# Fitting a nanobody to the helices of a YlbF family regulator

A phenylalanine stands out from a helix of this YlbF family regulator from a Tissierellia bacterium, its greasy ring surrounded by charged and polar neighbors. It belongs to the site addressed here by a nanobody, which has three variable loops (CDR1 to CDR3) on a supporting framework. All structures and binding outcomes below are computed, and none has been measured.

Target sequence: MNPYDKARELKTAIELSQDYKKFNEAKEKLEEDKAASEMVEDFREKQFDLQRRQMLGEELGQEEMDKVQELYSILSMNKIAAEYLAAEFSYARLMQDISEILAELME

Starting nanobody: EVKLVESGGGLVQPGGSLRLSCAASGSLIRIYVMGWYRQTPGKQRDLVADINPHGRTNYGDSVKGRFTISRDNTKNTVYLQMNSLKPEDTAVYYCYGLTILFSAYWGQGTQVTVSS

Predicted structure:
């Protein structure tokens, strides 16, 4: 069994997956829509601000949970932005799962 | 597993300069935000600087104007140029990375000591 051949087969399987297809379709729609693109940027900035606060050991209180709710309410305002973020997350999760399988060889 | 490898720390005189680097490896997922926190004994970690793949930066107030963060996306590496160093900058500097999946990673830390 040739690992290089199997790696190429894995690449093909990813390219044929619904996660990959939906992500690229959503990305194309996003790139054509400036308002949606700006909403995705805004969502991302708020997401990472929250993550930085968590890294400092801050507990998420009611104010922080309201900010999480605000993030999700942004998604309801623009379907193209919402579909992109959902598709990007699903594709990233697929790639993380594959990465973790390969990472077992580094133990 | 994602591995963040830091380098460039050391001992320097006040007013001197150091350049830290941090390289990310072992992940198929892009590390979106990369940067540095620092910690002095008995205190919480403070943001020093971070940068996203598009060049957007954040700096801690105490280092603004003296430190510059930059990024080479092709090498998955972030750099911190530290100029006009002060004894108050003495700390362990931790590289960190954030992903869009809400995952966070820390480097092992590198000591920076500013002393005459």
């Amino acid at each position: 069994m040739n690992p290089y051949d199997k790696a190429r087969e894995l690449k093909t399987a990813i390219e044929l997956s619904q996660d990959y297809k939906k992500f690229n379709e959503a990305k194309e729609k996003l790139e054509e829509d400036k308002a949606a693109s700006e909403m995705v940027e805004d969502f991302r900035e708020k997401q990472f601000d929250l993550q930085r606060r968590q890294m400092l050991g801050e507990e998420l209180g009611q104010e922080e949970m309201d900010k999480v709710q605000e993030l999700y309410s942004i998604l309801s305002m623009n379907k193209i932005a919402a579909e992109y973020l959902a598709a990007e997350f699903s594709y990233a999760r697929l790639m993380q799962d594959i990465s973790e399988i390969l990472a077992e060889l580094m133990e | 597993e994602v591995k963040l490898v830091e380098s460039g720390g050391g001992l320097v005189q006040p007013g001197g300069s150091l350049r830290l680097s941090c390289a990310a490896s072992g992940s198929l997922i892009r590390i979106y935000v990369m940067g540095w926190y620092r910690q002095t004994p008995g205190k919480q970690r403070d943001l020093v600087a971070d940068i996203n793949p598009h060049g957007r930066t954040n700096y801690g107030d105490s280092v603004k104007g003296r430190f510059t963060i930059s990024r080479d996306n092709t090498k998955n590496t972030v750099y911190l140029q530290m100029n006009s160093l002060k004894p108050e900058d003495t700390a362990v500097y931790y590289c960190y990375g954030l992903t869009i999946l809400f995952s966070a990673y820390w480097g092992q830390g590198t000591q920076v000591t500013v002393s005459s």

Numbering runs sequentially along each chain and follows no antibody scheme. Mutations are always in the nanobody. Each variant is built on and compared with the running best, initially the starting design.

## CDR1, CDR3 and the target's Gln96

Ile29Thr gives a better predicted binder. In CDR1, Ile29 packs against the target's Met95 and Gln96, whereas threonine hydrogen-bonds to both the side chain and backbone of Gln96. Its hydroxyl seems to suit this polar spot, and framework Arg45 also gains contacts with the target's Met55 and Leu56. The mutation is carried forward.

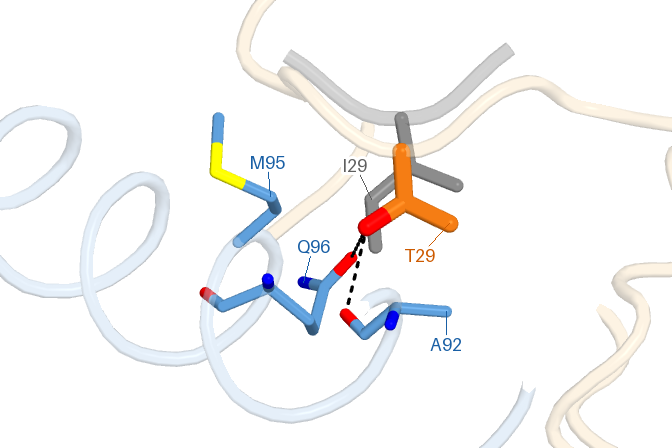
Ile29Thr beside the target's Ala92, Met95 and Gln96, with the old side chain gray, the new one orange and target residues blue. In every panel, a dashed line is a polar contact in that particular model; only those that persist from model to model count as bonds in the text.

With Ser103Asn, the nanobody is expected to be a weaker binder. This CDR3 residue goes from grazing the target's Gln51 to grazing its Gln96, which explains little. The loss of the nanobody's new Arg45 contacts may matter more.

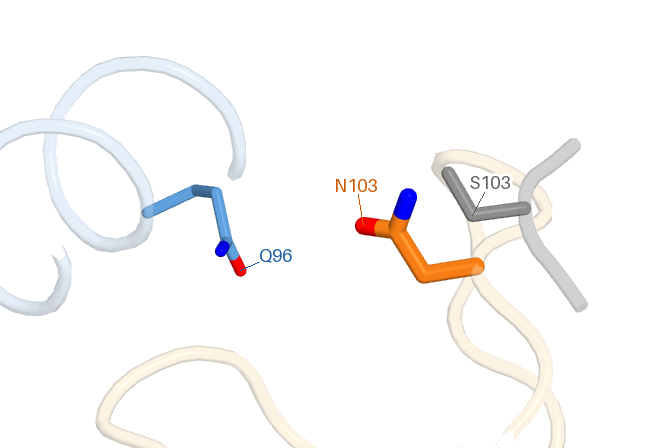
Ser103Asn near the target's Gln96.

Combining Asn58Asp, Leu101Asn, Ser103Thr and Tyr105Ile makes a far poorer predicted binder, with no reliable placement on the target. Of the replaced residues, only Leu101 has substantial contacts, nestling against the target's Phe89, Ala92, Arg93 and Gln96. A polar amide there is the natural suspect, though its effect is not isolated.

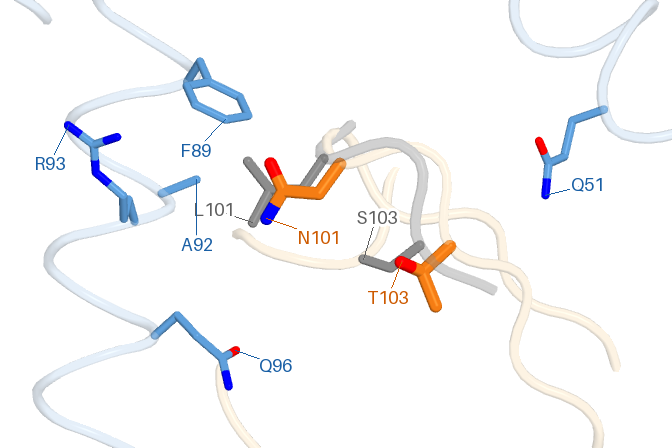
Leu101Asn and Ser103Thr with the target's Gln51, Phe89, Ala92, Arg93 and Gln96.

## The loops across the two helices

Thr29Ile, Arg30Lys, Ile100Val and Phe102Tyr together yield a poorer predicted binder. Position 29 gives up its hydrogen bonds, and the shorter Val100 keeps only the target's Glu88, losing Arg44, Gln47 and Ala92. Tyr102 swaps packing on the target's Gln51 for a backbone hydrogen bond, while position 30 makes no lasting contact either way. Several of these changes could share the cost.

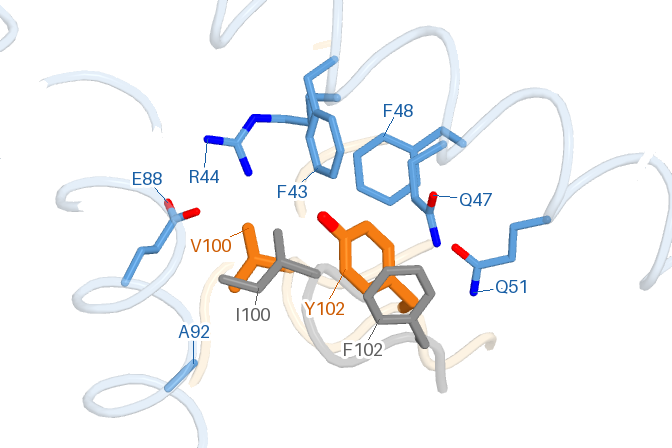
Ile100Val and Phe102Tyr among target residues including Arg44, Gln47, Gln51 and Glu88.

The variant carrying Tyr96Phe, Ile100Phe, Ser103Gly and Tyr105Phe is expected to be a much weaker binder. Phe96 still rests on the target's Met55, but Phe100 lies against the target's Arg44 and Phe48, leaving Gln47, Glu88 and Ala92. Neighboring Leu101 loses the target's Arg93 and Gln96, suggesting that the bulky ring, or the flexible glycine, unsettles CDR3.

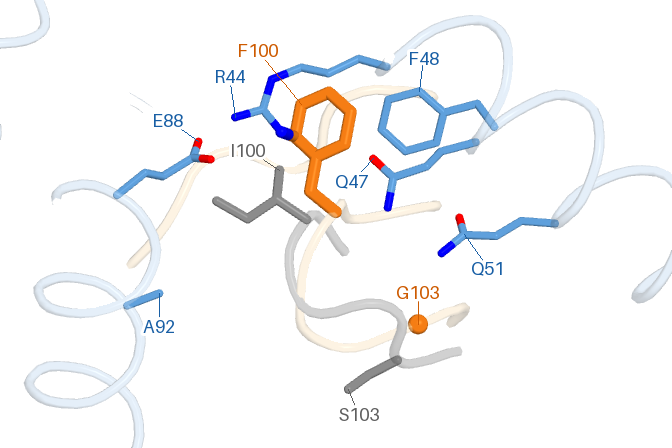
Ile100Phe and Ser103Gly with target residues including Arg44, Phe48, Glu88 and Ala92.

A far poorer predicted binder results from Leu28Val, Asp50Gln, Arg56Val and Tyr105Asn, and no dependable complex emerges. The mutations remove both CDR2 salt bridges, from Asp50 to the target's Arg52 and from Arg56 to its Glu45. They also shorten a side chain that packs on the target's Met95, Ile98 and Ser99. Either loss could contribute.

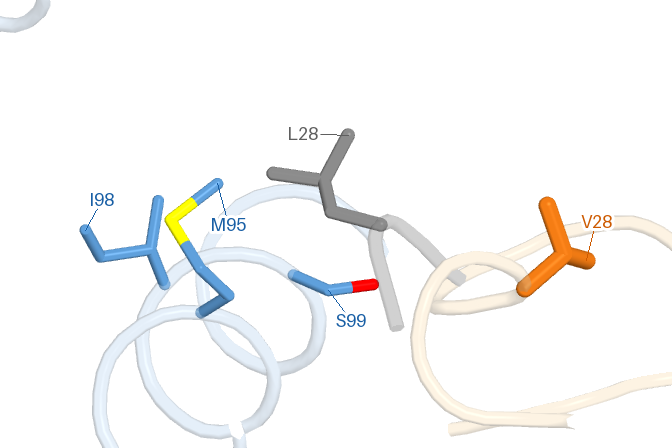
Leu28Val, laid onto the earlier design's pose, beside the target's Met95, Ile98 and Ser99.

## CDR3 around the target's Phe48 and Gln51

Phe102Leu alone is expected to make a weaker binder. The ring touches the target's Gln47, Gln51 and Phe89, while leucine keeps Gln47 and turns to Phe48. CDR2 gains bonds to the target's Glu41, but the framework loses contacts with its Met55 and Leu56, so the cost may lie in how the whole nanobody sits.

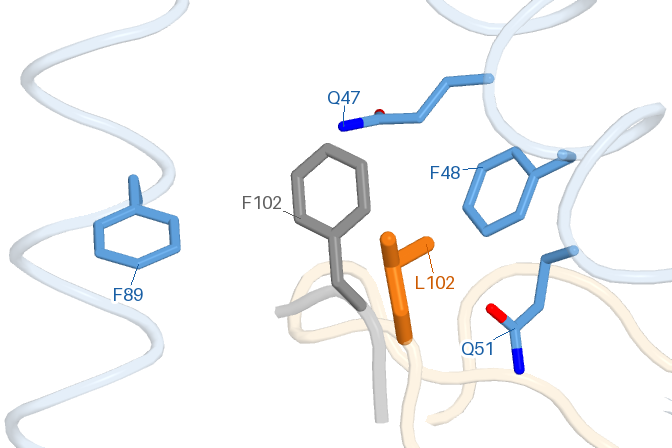
Phe102Leu with the target's Gln47, Phe48, Gln51 and Phe89.

Val33Leu, His54Ser, Leu98Phe and Ile100Val produce a better predicted binder. Phe98 retains leucine's contacts with the target's Phe48, Gln51 and Arg52 and also reaches Met55, plausibly because a broad ring covers this surface more fully. Leu33 stays on the target's Phe48, Ser54 makes no stable contact, and Val100 holds the target's Arg44 and Glu88 while releasing Gln47 and Ala92. The credit cannot be divided, and all four mutations enter the running best.

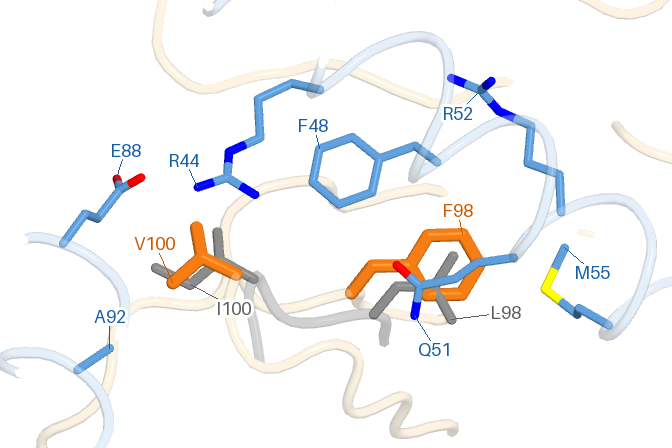
Ile100Val and Leu98Phe with target residues including Arg44, Phe48, Met55 and Glu88.

After Asn58Gln, Phe98Thr, Val100Tyr and Phe102His, the design is expected to be a much weaker binder. Small Thr98 no longer reaches the target's Arg52 or Met55, and framework Arg45 loses its hold. Gln58 and Tyr100 keep their predecessors' partners. His102 adds hydrogen bonds to the target's Gln47 and Gln51, which apparently cannot offset the losses.

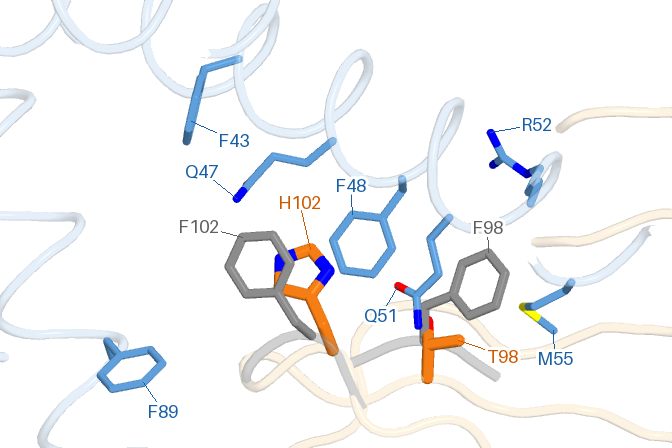
Phe102His and Phe98Thr with target residues including Gln47, Phe48, Gln51 and Met55.

Phe102Gln leaves predicted binding about the same and is not kept. In this running best, Phe102 packs only on the target's Gln47 and makes a backbone hydrogen bond to Gln51; glutamine merely brushes both. The ring has already left the target's Phe89, which may be why it is now dispensable.

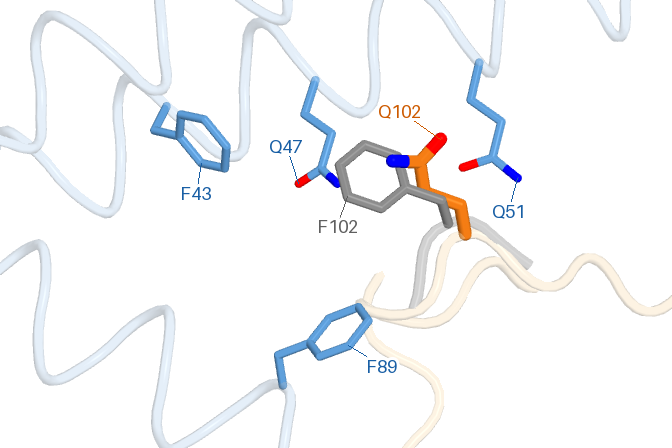
Phe102Gln with the target's Phe43, Gln47, Gln51 and Phe89.

Tried on this background, Ser103Asn is an equally good predicted binder, or nearly so, and the running best stands. Asparagine replaces a glancing contact with the target's Gln51 by a hydrogen bond to its Gln96. An exposed hydrogen bond often gains little, because water offers the same partnership.

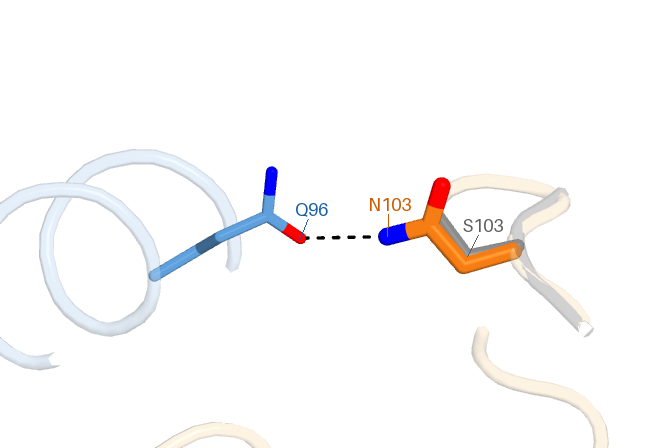
Ser103Asn beside the target's Gln96.

Asn52Tyr, Asn58Tyr, Phe98Val and Phe102His add up to a far poorer predicted binder. The CDR2 tyrosines gain contacts among the target's Glu45, Phe48 and Arg52, and His102 again bonds to its Gln47 and Gln51. Val98, however, touches only the target's Phe48, and framework Arg45 lets go. Shrinking position 98 is a likely cause, although both variants that do so this sharply also carry His102.

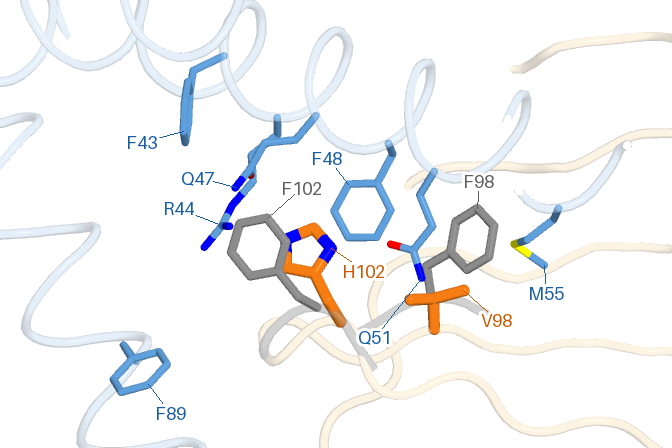
Phe102His and Phe98Val with target residues including Gln47, Phe48, Gln51 and Met55.

## From the target's Met55 to its Ser99

The set Thr29Lys, Leu33Thr, Leu101Ser and Tyr105Val is expected to give a much weaker binder. Lys29 packs on the target's Gln96 without threonine's hydrogen bonds, Thr33 scarcely reaches the target's Phe48, and Ser101 retains only the target's Phe89. Replacing the leucines with small polar residues probably leaves too much surface uncovered.

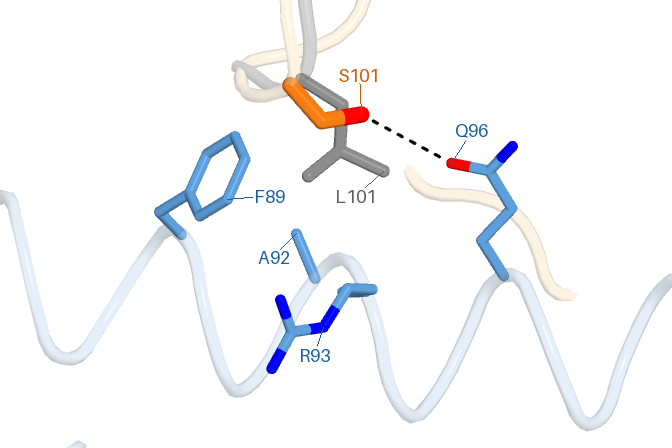
Leu101Ser with the target's Phe89, Ala92, Arg93 and Gln96.

Ser27Gly, Arg56Ala, Tyr96Lys and Tyr105Pro make a far poorer predicted binder that cannot be placed with confidence. Alanine cannot form the salt bridge to the target's Glu45, and lysine puts a charge where Tyr96 rests on the target's Met55. Glycine and proline may also disturb the loops, so no single cause stands out.

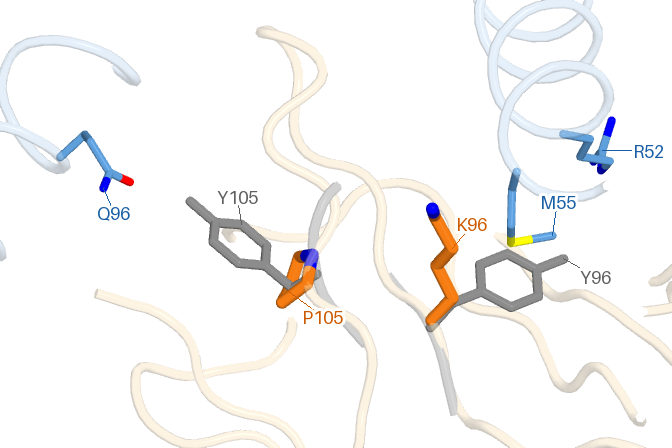
Tyr96Lys and Tyr105Pro, laid onto the earlier design's pose, with the target's Arg52, Met55 and Gln96.

With Leu28Ile, Thr29Leu, Phe102Gln and Ser103Asn, the nanobody is expected to be a stronger binder. Ile28 keeps the packing on the target's Met95, Ile98 and Ser99, though it loses a backbone hydrogen bond. Leu29 trades threonine's hydrogen bonds for packing on the target's Met95, Gln96 and Ser99, reaching further than the original isoleucine. Gln102 preserves its predecessor's contacts, Asn103 stays peripheral, and Tyr105 gains a hydrogen bond to the target's Gln96. The two CDR3 mutations were each neutral on this background, which hints at CDR1 without proving it. All four are carried forward.

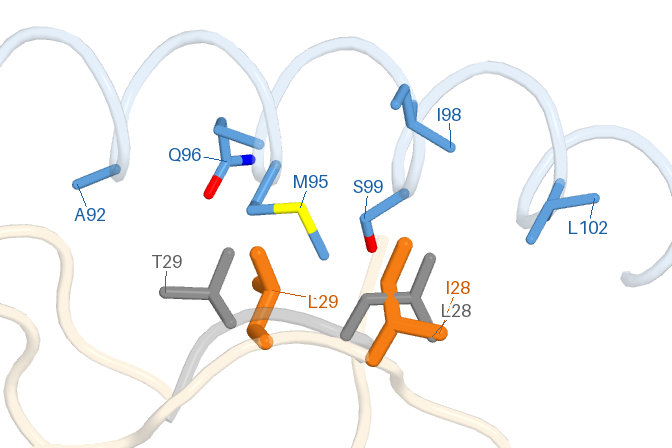
Leu28Ile and Thr29Leu with target residues including Met95, Gln96, Ile98 and Ser99.

Introducing Asp50Ser, Phe98Met, Thr99Pro and Leu101Phe gives a far poorer predicted binder with no trustworthy pose. The salt bridge to the target's Arg52 is removed, two well-packed CDR3 side chains change shape, and proline constrains the backbone between them. Any of these could be responsible.

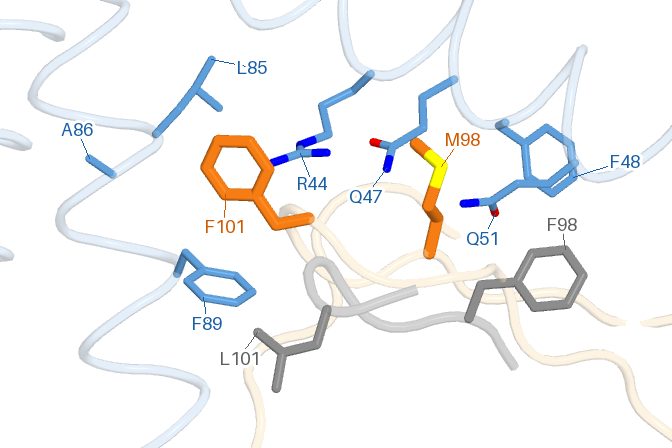
Leu101Phe and Phe98Met with target residues including Gln47, Phe48, Gln51 and Phe89.

## The whole interface

The best design overall is the variant that added Leu28Ile, Thr29Leu, Phe102Gln and Ser103Asn, and it also inherits Val33Leu, His54Ser, Leu98Phe and Ile100Val. It is a far better predicted binder than the start, with a confidently modelled interface.

Final nanobody: EVKLVESGGGLVQPGGSLRLSCAASGSILRIYLMGWYRQTPGKQRDLVADINPSGRTNYGDSVKGRFTISRDNTKNTVYLQMNSLKPEDTAVYYCYGFTVLQNAYWGQGTQVTVSS

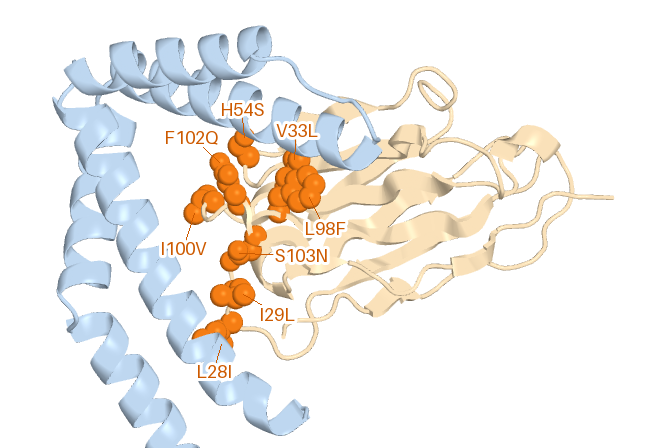
The final complex, with the target pale blue, the nanobody pale orange and side chains that differ from the start as orange spheres.

The predictions favor broad nonpolar cover of the target's Phe48 and Met55. The nanobody's Phe98 spans both, helped by Tyr32 and Leu33 on the first and Tyr37, Tyr96 and Trp106 on the second. On the other helix, they favor Leu101 against the target's Phe89 and Ala92, and aliphatic residues at nanobody positions 28 and 29 against Met95. Shape seems to matter at 29, where threonine also outdoes isoleucine.

The favored designs all pair Asp50 with the target's Arg52 and Arg56 with its Glu45, and the improved ones keep framework Arg45 against the target's Met55 and Leu56. Nanobody position 100 accepts valine or isoleucine, while polar residues at 102 and 103 are tolerated in some backgrounds.

The predictions disfavor variants with small residues at nanobody position 98, polar ones at 101, rings at 100, a replaced Tyr105 or broken CDR2 salt bridges. These changes all came in groups, so each is a warning whose individual cost remains unknown.